The target was the chi subunit of DNA polymerase III from Gammaproteobacteria.

Target sequence: MTQIDFYILQEKGNALLGRFACRLVDKAWQRGLRCHINVETQEQAAQIDDMLWTFRDISFLPHATSDAAPQEAQRLAAIIGIGTEPAVDAEVLINLRPDVPDFFSRFERVAELVSNEEQKRAAGRDRFRFYRDRGYPLESHNIR

Starting minibinder: MKTRREKILEEIEELTEEFEKWMRILGEDYRKGGPEMREATMRLAARFEASFERKLARLIARL

Folding the sequences together gives this model.
Amino acid sequence: MTQIDFYILQEKGNALLGRFACRLVDKAWQRGLRCHINVETQEQAAQIDDMLWTFRDISFLPHATSDAAPQEAQRLAAIIGIGTEPAVDAEVLINLRPDVPDFFSRFERVAELVSNEEQKRAAGRDRFRFYRDRGYPLESHNIR
Amino acid sequence: MKTRREKILEEIEELTEEFEKWMRILGEDYRKGGPEMREATMRLAARFEASFERKLARLIARL
């Protein structure tokens, strides 16, 4: 059954949110796991795409946006999508959107990222209730 | 115990090995792919090359 982890950031900003997503991709990749990053906008996707290319100093976190060739995406640490269901398998969903994507249950784990803006926190509470009401395993983590 | 310079040179070697690994992977994808796959593979290789050059320059500057 899909494991749900909420990550509640104490600071505001899309840059901090994106950096934390990169940390999760890096951690997953170290364990041989692939990520799908679900974002709201093309601008957010471009920002995270750039961060991932520069995140590691002496190696790479290879990745693409969802419009990349799907078969080559099997070798990538992350695919970045704007609400679209991924064409390739991955083990971890990293959700930065305010809604729970219909395809969340395809994944072994879901990381729900919540930044410290009131609108984002309100959407985060709605997503938390969604998983809780359906009986998914849930954990919450406060991120400094 | 390694010197600062020796550590940096090892990091350059590690980075270069990782880059060469990915170029081999992408080279295989290029040979197996059709026209659209080859174009996508070339764009990805260009992203790896740009990232490698930036990372290498940072390491060299620390020598």

Nothing here was measured at the bench; all structures and effects on binding are computational predictions.

With the first variant, A40Y + L59K, the binder was predicted to grip the target better. Both positions lie on the binder's second helix. Ala40 had only grazed the target's Ala69 and Glu72, whereas the tyrosine ring lay against Ala68, Ala69, Pro70 and Ala73, small nonpolar side chains that suit a broad, flat partner. Near the end of the helix, Lys59 gave up the leucine's contact with target Ile58 and formed a salt bridge with Asp57. The binder's Met37 also reached Pro70, although its Glu18 lost a hydrogen bond to Ser59 and its Glu11 now sat near the like charge of Asp57. Either swap could have supplied the gain, and both went into the working design.

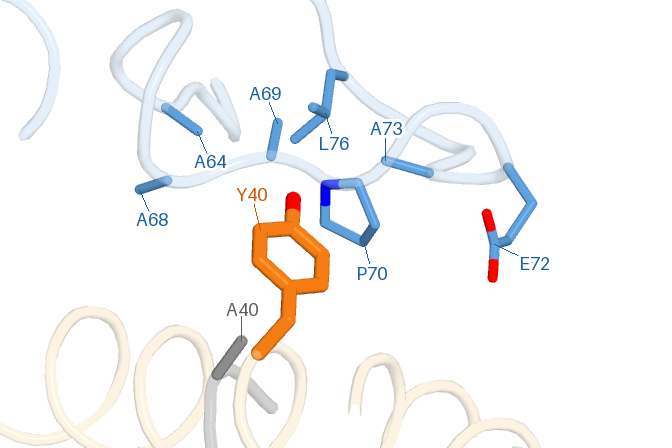
The A40Y swap near Ala68, Ala69, Pro70 and Ala73, with the old side chain in gray, the new one in orange and target residues in blue. These views use one predicted model apiece and draw its polar contacts as dashes; the text goes by what most predictions agree on, which may be fewer bonds.

Predicted binding after E14F + Y40D was weaker. On the first helix, Phe14 touched target Ile58 just as the glutamate had, without finding a new partner. Asp40 kept only Ala69 from the patch the tyrosine had covered. The binder's Met37 also slipped off Pro70 and its Trp22 off Arg75, though Glu18 recovered its bond to Ser59. A short, charged side chain is a poor cover for alanines and proline, so I suspect position 40, but the swaps were not tested apart. Neither was kept.

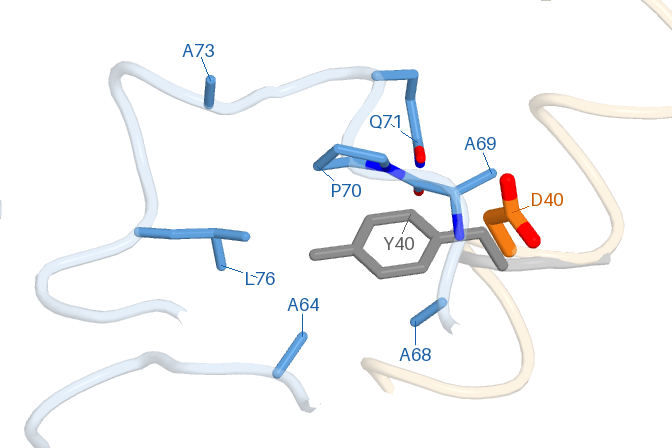
The Y40D swap, with target residues including Ala68, Ala69, Pro70 and Ala73.

Under L44W + R47K, computed affinity for the target went down. Leu44, in the middle of the second helix, had rested against target Trp53. The tryptophan kept that contact, reached Pro62 and Leu76, and made a hydrogen bond to the backbone of His63. Lys47 preserved the arginine's salt bridge to Asp49 and its contact with Trp53. The costs appeared elsewhere: the binder's Tyr40 lost Ala73, its Phe48 lost Pro62, and its Asp29 came close to the negatively charged Glu72. The bulky indole may have won its contacts by displacing its neighbors, and the pair was dropped.

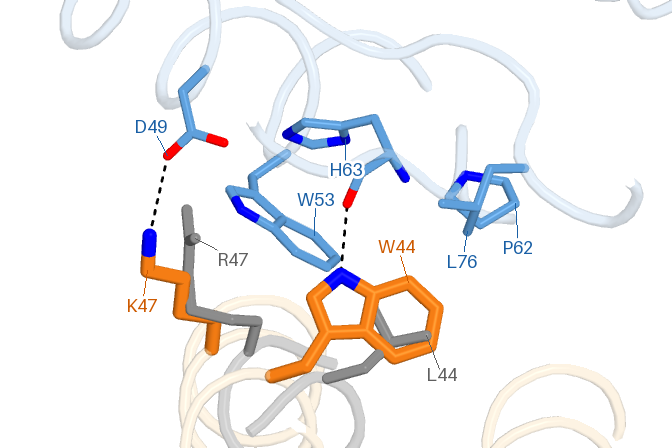
The L44W and R47K swaps, with the target's Asp49, Trp53, Pro62, His63 and Leu76.

W22G yielded a binder predicted to grip the target far less firmly than the working design, and no reliable bound arrangement emerged. From the first helix, Trp22 had lain against the target's Pro62 and Arg75. An indole makes a good partner for both a proline ring and an arginine side chain. Glycine offers neither any surface, and it also tends to destabilize a helix. This single swap showed that the tryptophan mattered, probably for both reasons, so it stayed.

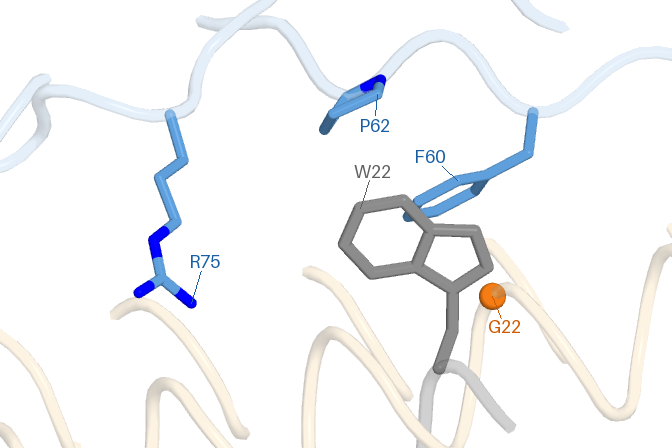
The W22G swap, with the target's Phe60, Pro62 and Arg75.

With M37V + K55F, the modelled grip was far worse, and the binder could not be placed with confidence. Met37 had reached target Pro70 and Glu72, a span that a short, branched valine might not manage. Lys55 had touched Thr54 and donated hydrogen bonds to the backbone of Trp53, Arg56 and Ser59, where a target helix runs out into a loop. Exposed carbonyls in such a place welcome an ammonium group, and phenylalanine has no donor to offer them. That seemed the larger loss, though the pairing left it unproven. Both swaps were discarded.

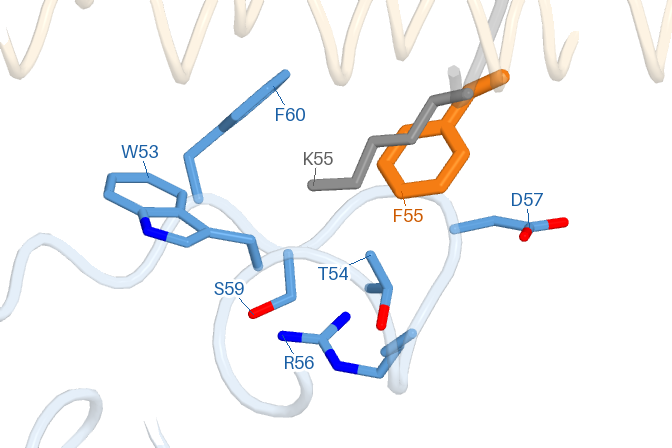
The K55F swap beside the target's Trp53, Thr54, Arg56 and Ser59.

Binding after L15E + R47Y was predicted to be much weaker, again without a trustworthy model of the complex. Leu15, on the first helix, had sat against target Ile58 and Phe60, and a glutamate there would press a charge onto a greasy surface. Tyr47 could not have reproduced the arginine's salt bridge to Asp49, even if its ring had stayed against Trp53. Either change might have done the damage, and the working design remained as it was.

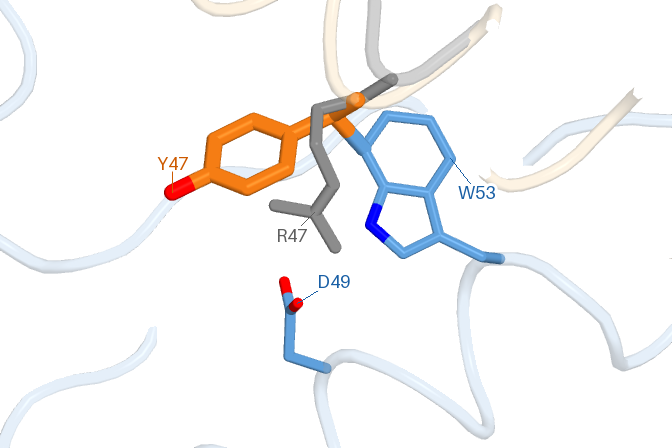
The R47Y swap, with the target's Asp49 and Trp53.

Under F48L + F52Y, the expected affinity fell. These residues sit one turn apart on the second helix, and both faced target Phe60. Phe48 had also touched Trp53 and Pro62; the smaller leucine held Trp53 and Phe60 but no longer reached the proline. Tyr52 stayed against Phe60, with no new bond to the target from its hydroxyl. The binder's Tyr40 lost Ala68, while its Glu18 regained Ser59. A looser fit at 48 or a polar group in the nonpolar cluster at 52 could account for the decline. Neither swap was retained.

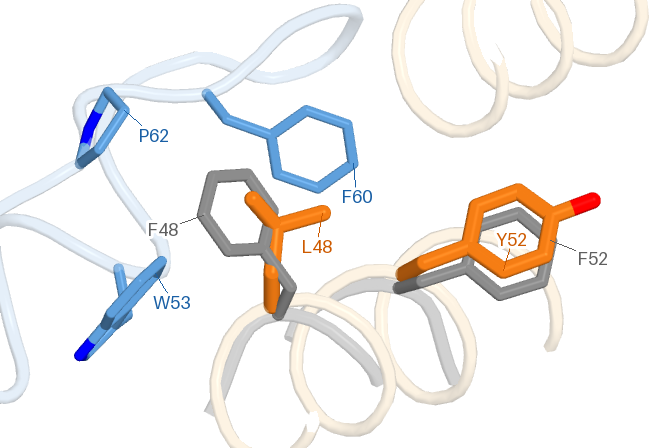
The F48L and F52Y swaps, with the target's Trp53, Phe60 and Pro62.

L15F produced a binder with a far weaker predicted hold than the working design and no dependable docking position. The leucine had fitted against target Ile58 and Phe60, and phenylalanine is just as nonpolar, so greasiness alone was evidently not enough. The larger, rigid ring probably did not fit the available space. Read alongside the earlier glutamate variant, this suggested that the site was particular about shape and perhaps polarity too. Leu15 was left in place.

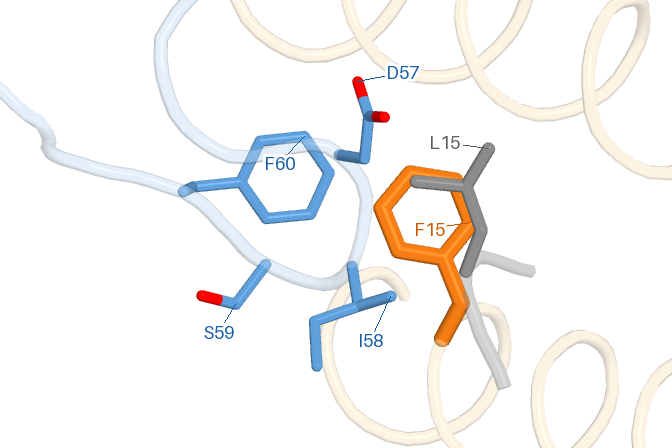
The L15F swap beside the target loop from Asp57 to Phe60.

With E18W + F48Y, the binder was computed to grip much worse, and its position on the target became uncertain. Glu18, on the first helix, had lain against Ser59 and Phe60, and in some models hydrogen-bonded to the serine. Tryptophan would put a much bulkier group against that loop and remove the carboxylate. Tyr48 would add a hydroxyl where the phenylalanine had met Trp53, Phe60 and Pro62. This variant alone could not separate the two effects, and it was set aside.

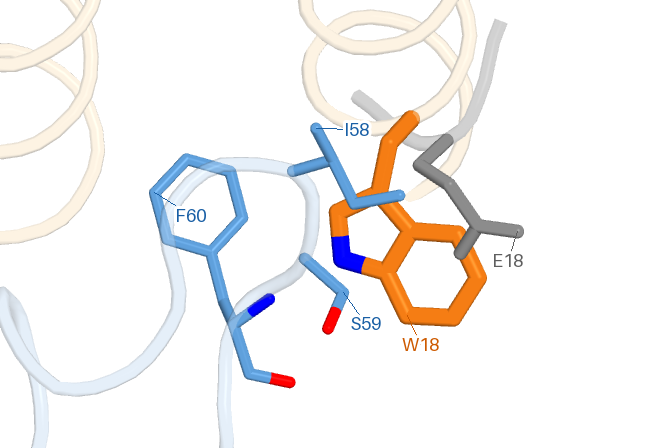
The E18W swap, with the target's Ile58, Ser59 and Phe60.

Modelled binding after R47P + F48I was far weaker, with no credible complex to inspect. Proline at 47 would remove the salt bridge to target Asp49 and, lacking an amide hydrogen, would probably kink the second helix just where it crossed Trp53. Isoleucine at 48 would replace the ring that met Trp53, Phe60 and Pro62 with a shorter, branched group. Damage to the helix was the simplest reading, though it remained an inference. Neither swap went forward.

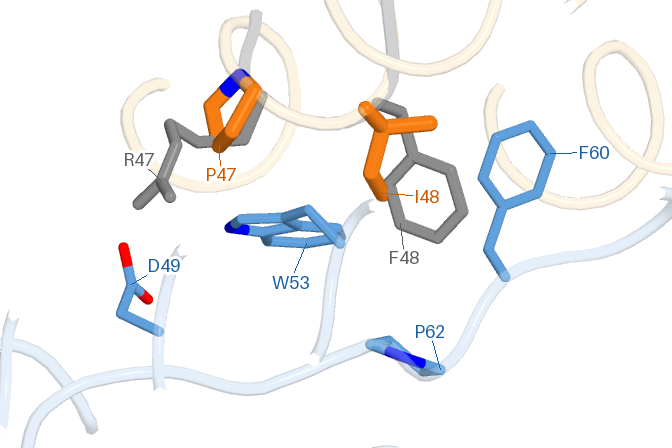
The R47P and F48I swaps, with the target's Asp49, Trp53, Phe60 and Pro62.

Under L44Y + K55H, predicted affinity dropped sharply, and the binding mode was left unresolved. Tyrosine would put a large ring where Leu44 had met target Trp53, possibly crowding the site as tryptophan seemed to. Histidine can donate hydrogen bonds, but it is shorter than lysine and mostly uncharged, so it was unlikely to reach the backbone of Trp53, Arg56 and Ser59 together. The blame could not be divided, and both original residues stayed.

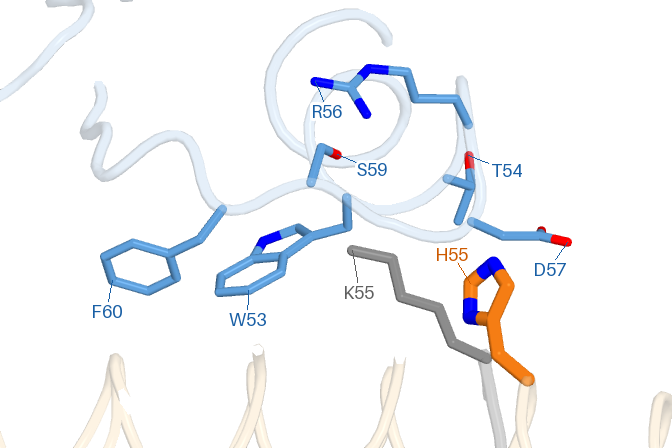
The K55H swap near the target's Trp53, Thr54, Arg56 and Ser59.

E14D + F48Y gave a binder expected to hold the target about as firmly as the working design. The shorter Asp14 only brushed target Ile58, and Tyr48 kept Trp53 and Phe60 while losing Pro62. Neither contact, then, appeared essential. Since tyrosine at 48 was tolerated here, the tryptophan at 18 became the likelier cause of the collapse with E18W + F48Y. With nothing gained, these swaps were not adopted.

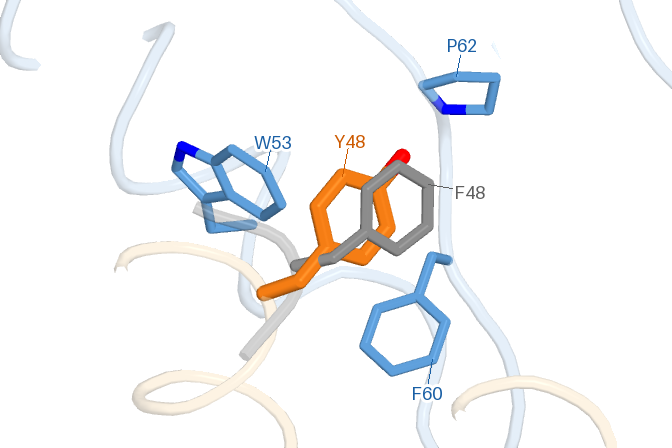
The F48Y swap, with the target's Trp53, Phe60 and Pro62.

With F48M, the predicted grip improved. Methionine touched the same target residues as the phenylalanine, namely Trp53, Phe60 and Pro62, and the only other change was that the binder's Tyr40 lost Ala68. The contacts therefore did not explain the gain. Perhaps a long, flexible side chain, whose sulfur sits well against aromatic rings, settled among them more comfortably than a rigid one. As the only swap, it earned the credit, and Met48 joined the working design.

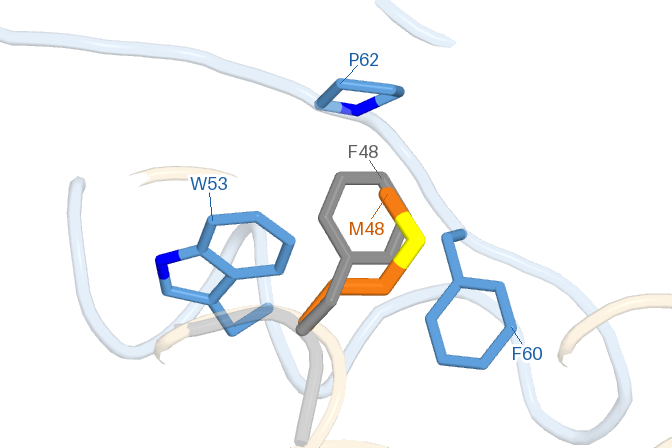
The F48M swap among the target's Trp53, Phe60 and Pro62.

Computed binding after E11K + R47K was stronger. Glu11, early in the first helix, had touched target Ile58 while sitting close to the like charge of Asp57. Lysine kept the Ile58 contact and turned that repulsion into a salt bridge, and the binder's Lys59 added a hydrogen bond to the Asp57 backbone. Lys47 stayed against Trp53 but lost the arginine's salt bridge to Asp49, along with a hydrogen bond it had by then made to the His63 backbone. The charge reversal was thus the more plausible source of the gain, though it was never tested alone. Both swaps were carried forward.

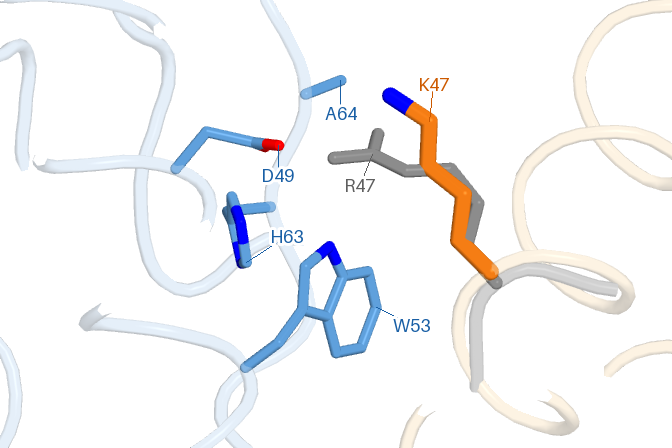
The R47K swap, with the target's Asp49, Trp53, His63 and Ala64.

Under E36A, modelled affinity held about steady. Glu36, near the start of the second helix, had rested against target Pro70, which the alanine only skimmed. Elsewhere the binder's Lys47 formed a salt bridge with Asp49, while its Lys11 lost the one with Asp57 and its Met48 lost Pro62. Position 36 seemed to contribute little, and the shifting salt bridges cautioned against leaning too hard on any one of them. The glutamate was kept.

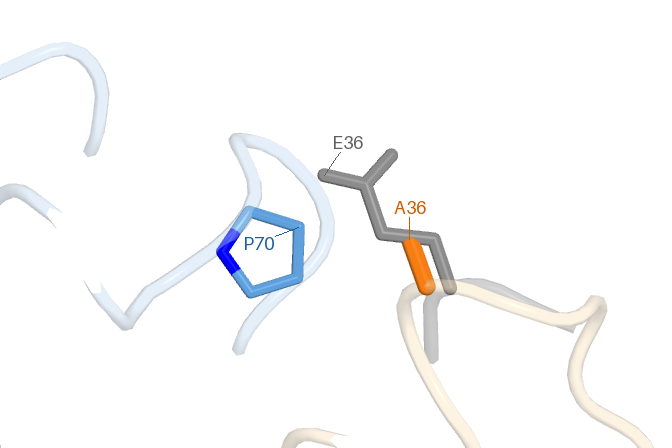
The E36A swap next to the target's Pro70.

E18F + K55Q led to a binder predicted to grip far less firmly than the working design, with no convincing placement on the target. Glu18 had been touching Ser59 and Phe60 and was again hydrogen-bonded to the serine, a bond that a phenyl ring cannot make. Glutamine at 55 could still donate hydrogen bonds, but it lacked the charge and reach that lysine had brought to the backbone of Trp53, Arg56 and Ser59. Both swaps echoed earlier setbacks at these positions, so neither could be singled out, and neither was kept.

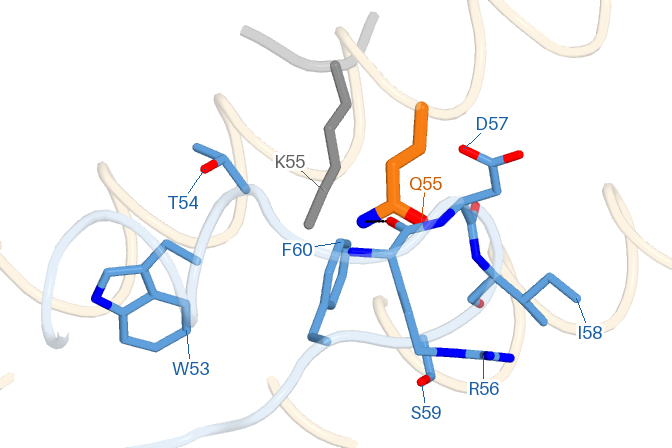
The K55Q swap, with the target's Trp53 and Thr54 and the loop from Arg56 to Phe60.

The best design overall carried E11K + A40Y + R47K + F48M + L59K. It was predicted to bind far better than the starting minibinder, and its interface was modelled with confidence.

Final sequence: MKTRREKILEKIEELTEEFEKWMRILGEDYRKGGPEMREYTMRLAAKMEASFERKLARKIARL

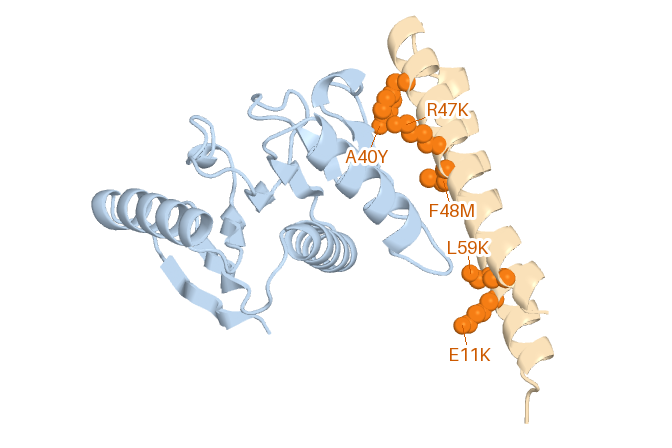
The whole final complex, with the target in pale blue, the binder in pale orange and side chains that differ from the start as orange spheres.

Taken together, the predictions favored a well-fitted nonpolar surface over the target's Trp53, Ile58, Phe60 and Pro62. On the binder, that meant leucine at 15 and 44, phenylalanine at 19 and 52, and a flexible methionine at 48, with tryptophan at 22 bridging Pro62 and Arg75. Single swaps supported the choices at 15, 22 and 48, while the rest relied on paired swaps or contacts alone. A broad ring at 40, helped by Met37, suited the patch around Ala69, Pro70 and Ala73.

Among the polar positions, the models favored lysine at 55 for the backbone of Trp53, Arg56 and Ser59; every variant that replaced it fared far worse, though each carried a second swap. They also favored positive charge at 11 and 59 facing Asp57, and glutamate at 18 beside Ser59. Salt bridges from the binder's Asp29 to Arg75 and from its Arg54 to Asp50 completed the final interface. Positions 14 and 36 looked forgiving, and 47 accepted either arginine or lysine. The changes to avoid, on these predictions, were large rings at 15, 18 and 44, acidic groups on the nonpolar surfaces at 15 and 40, and glycine at 22 or proline at 47 within the helices.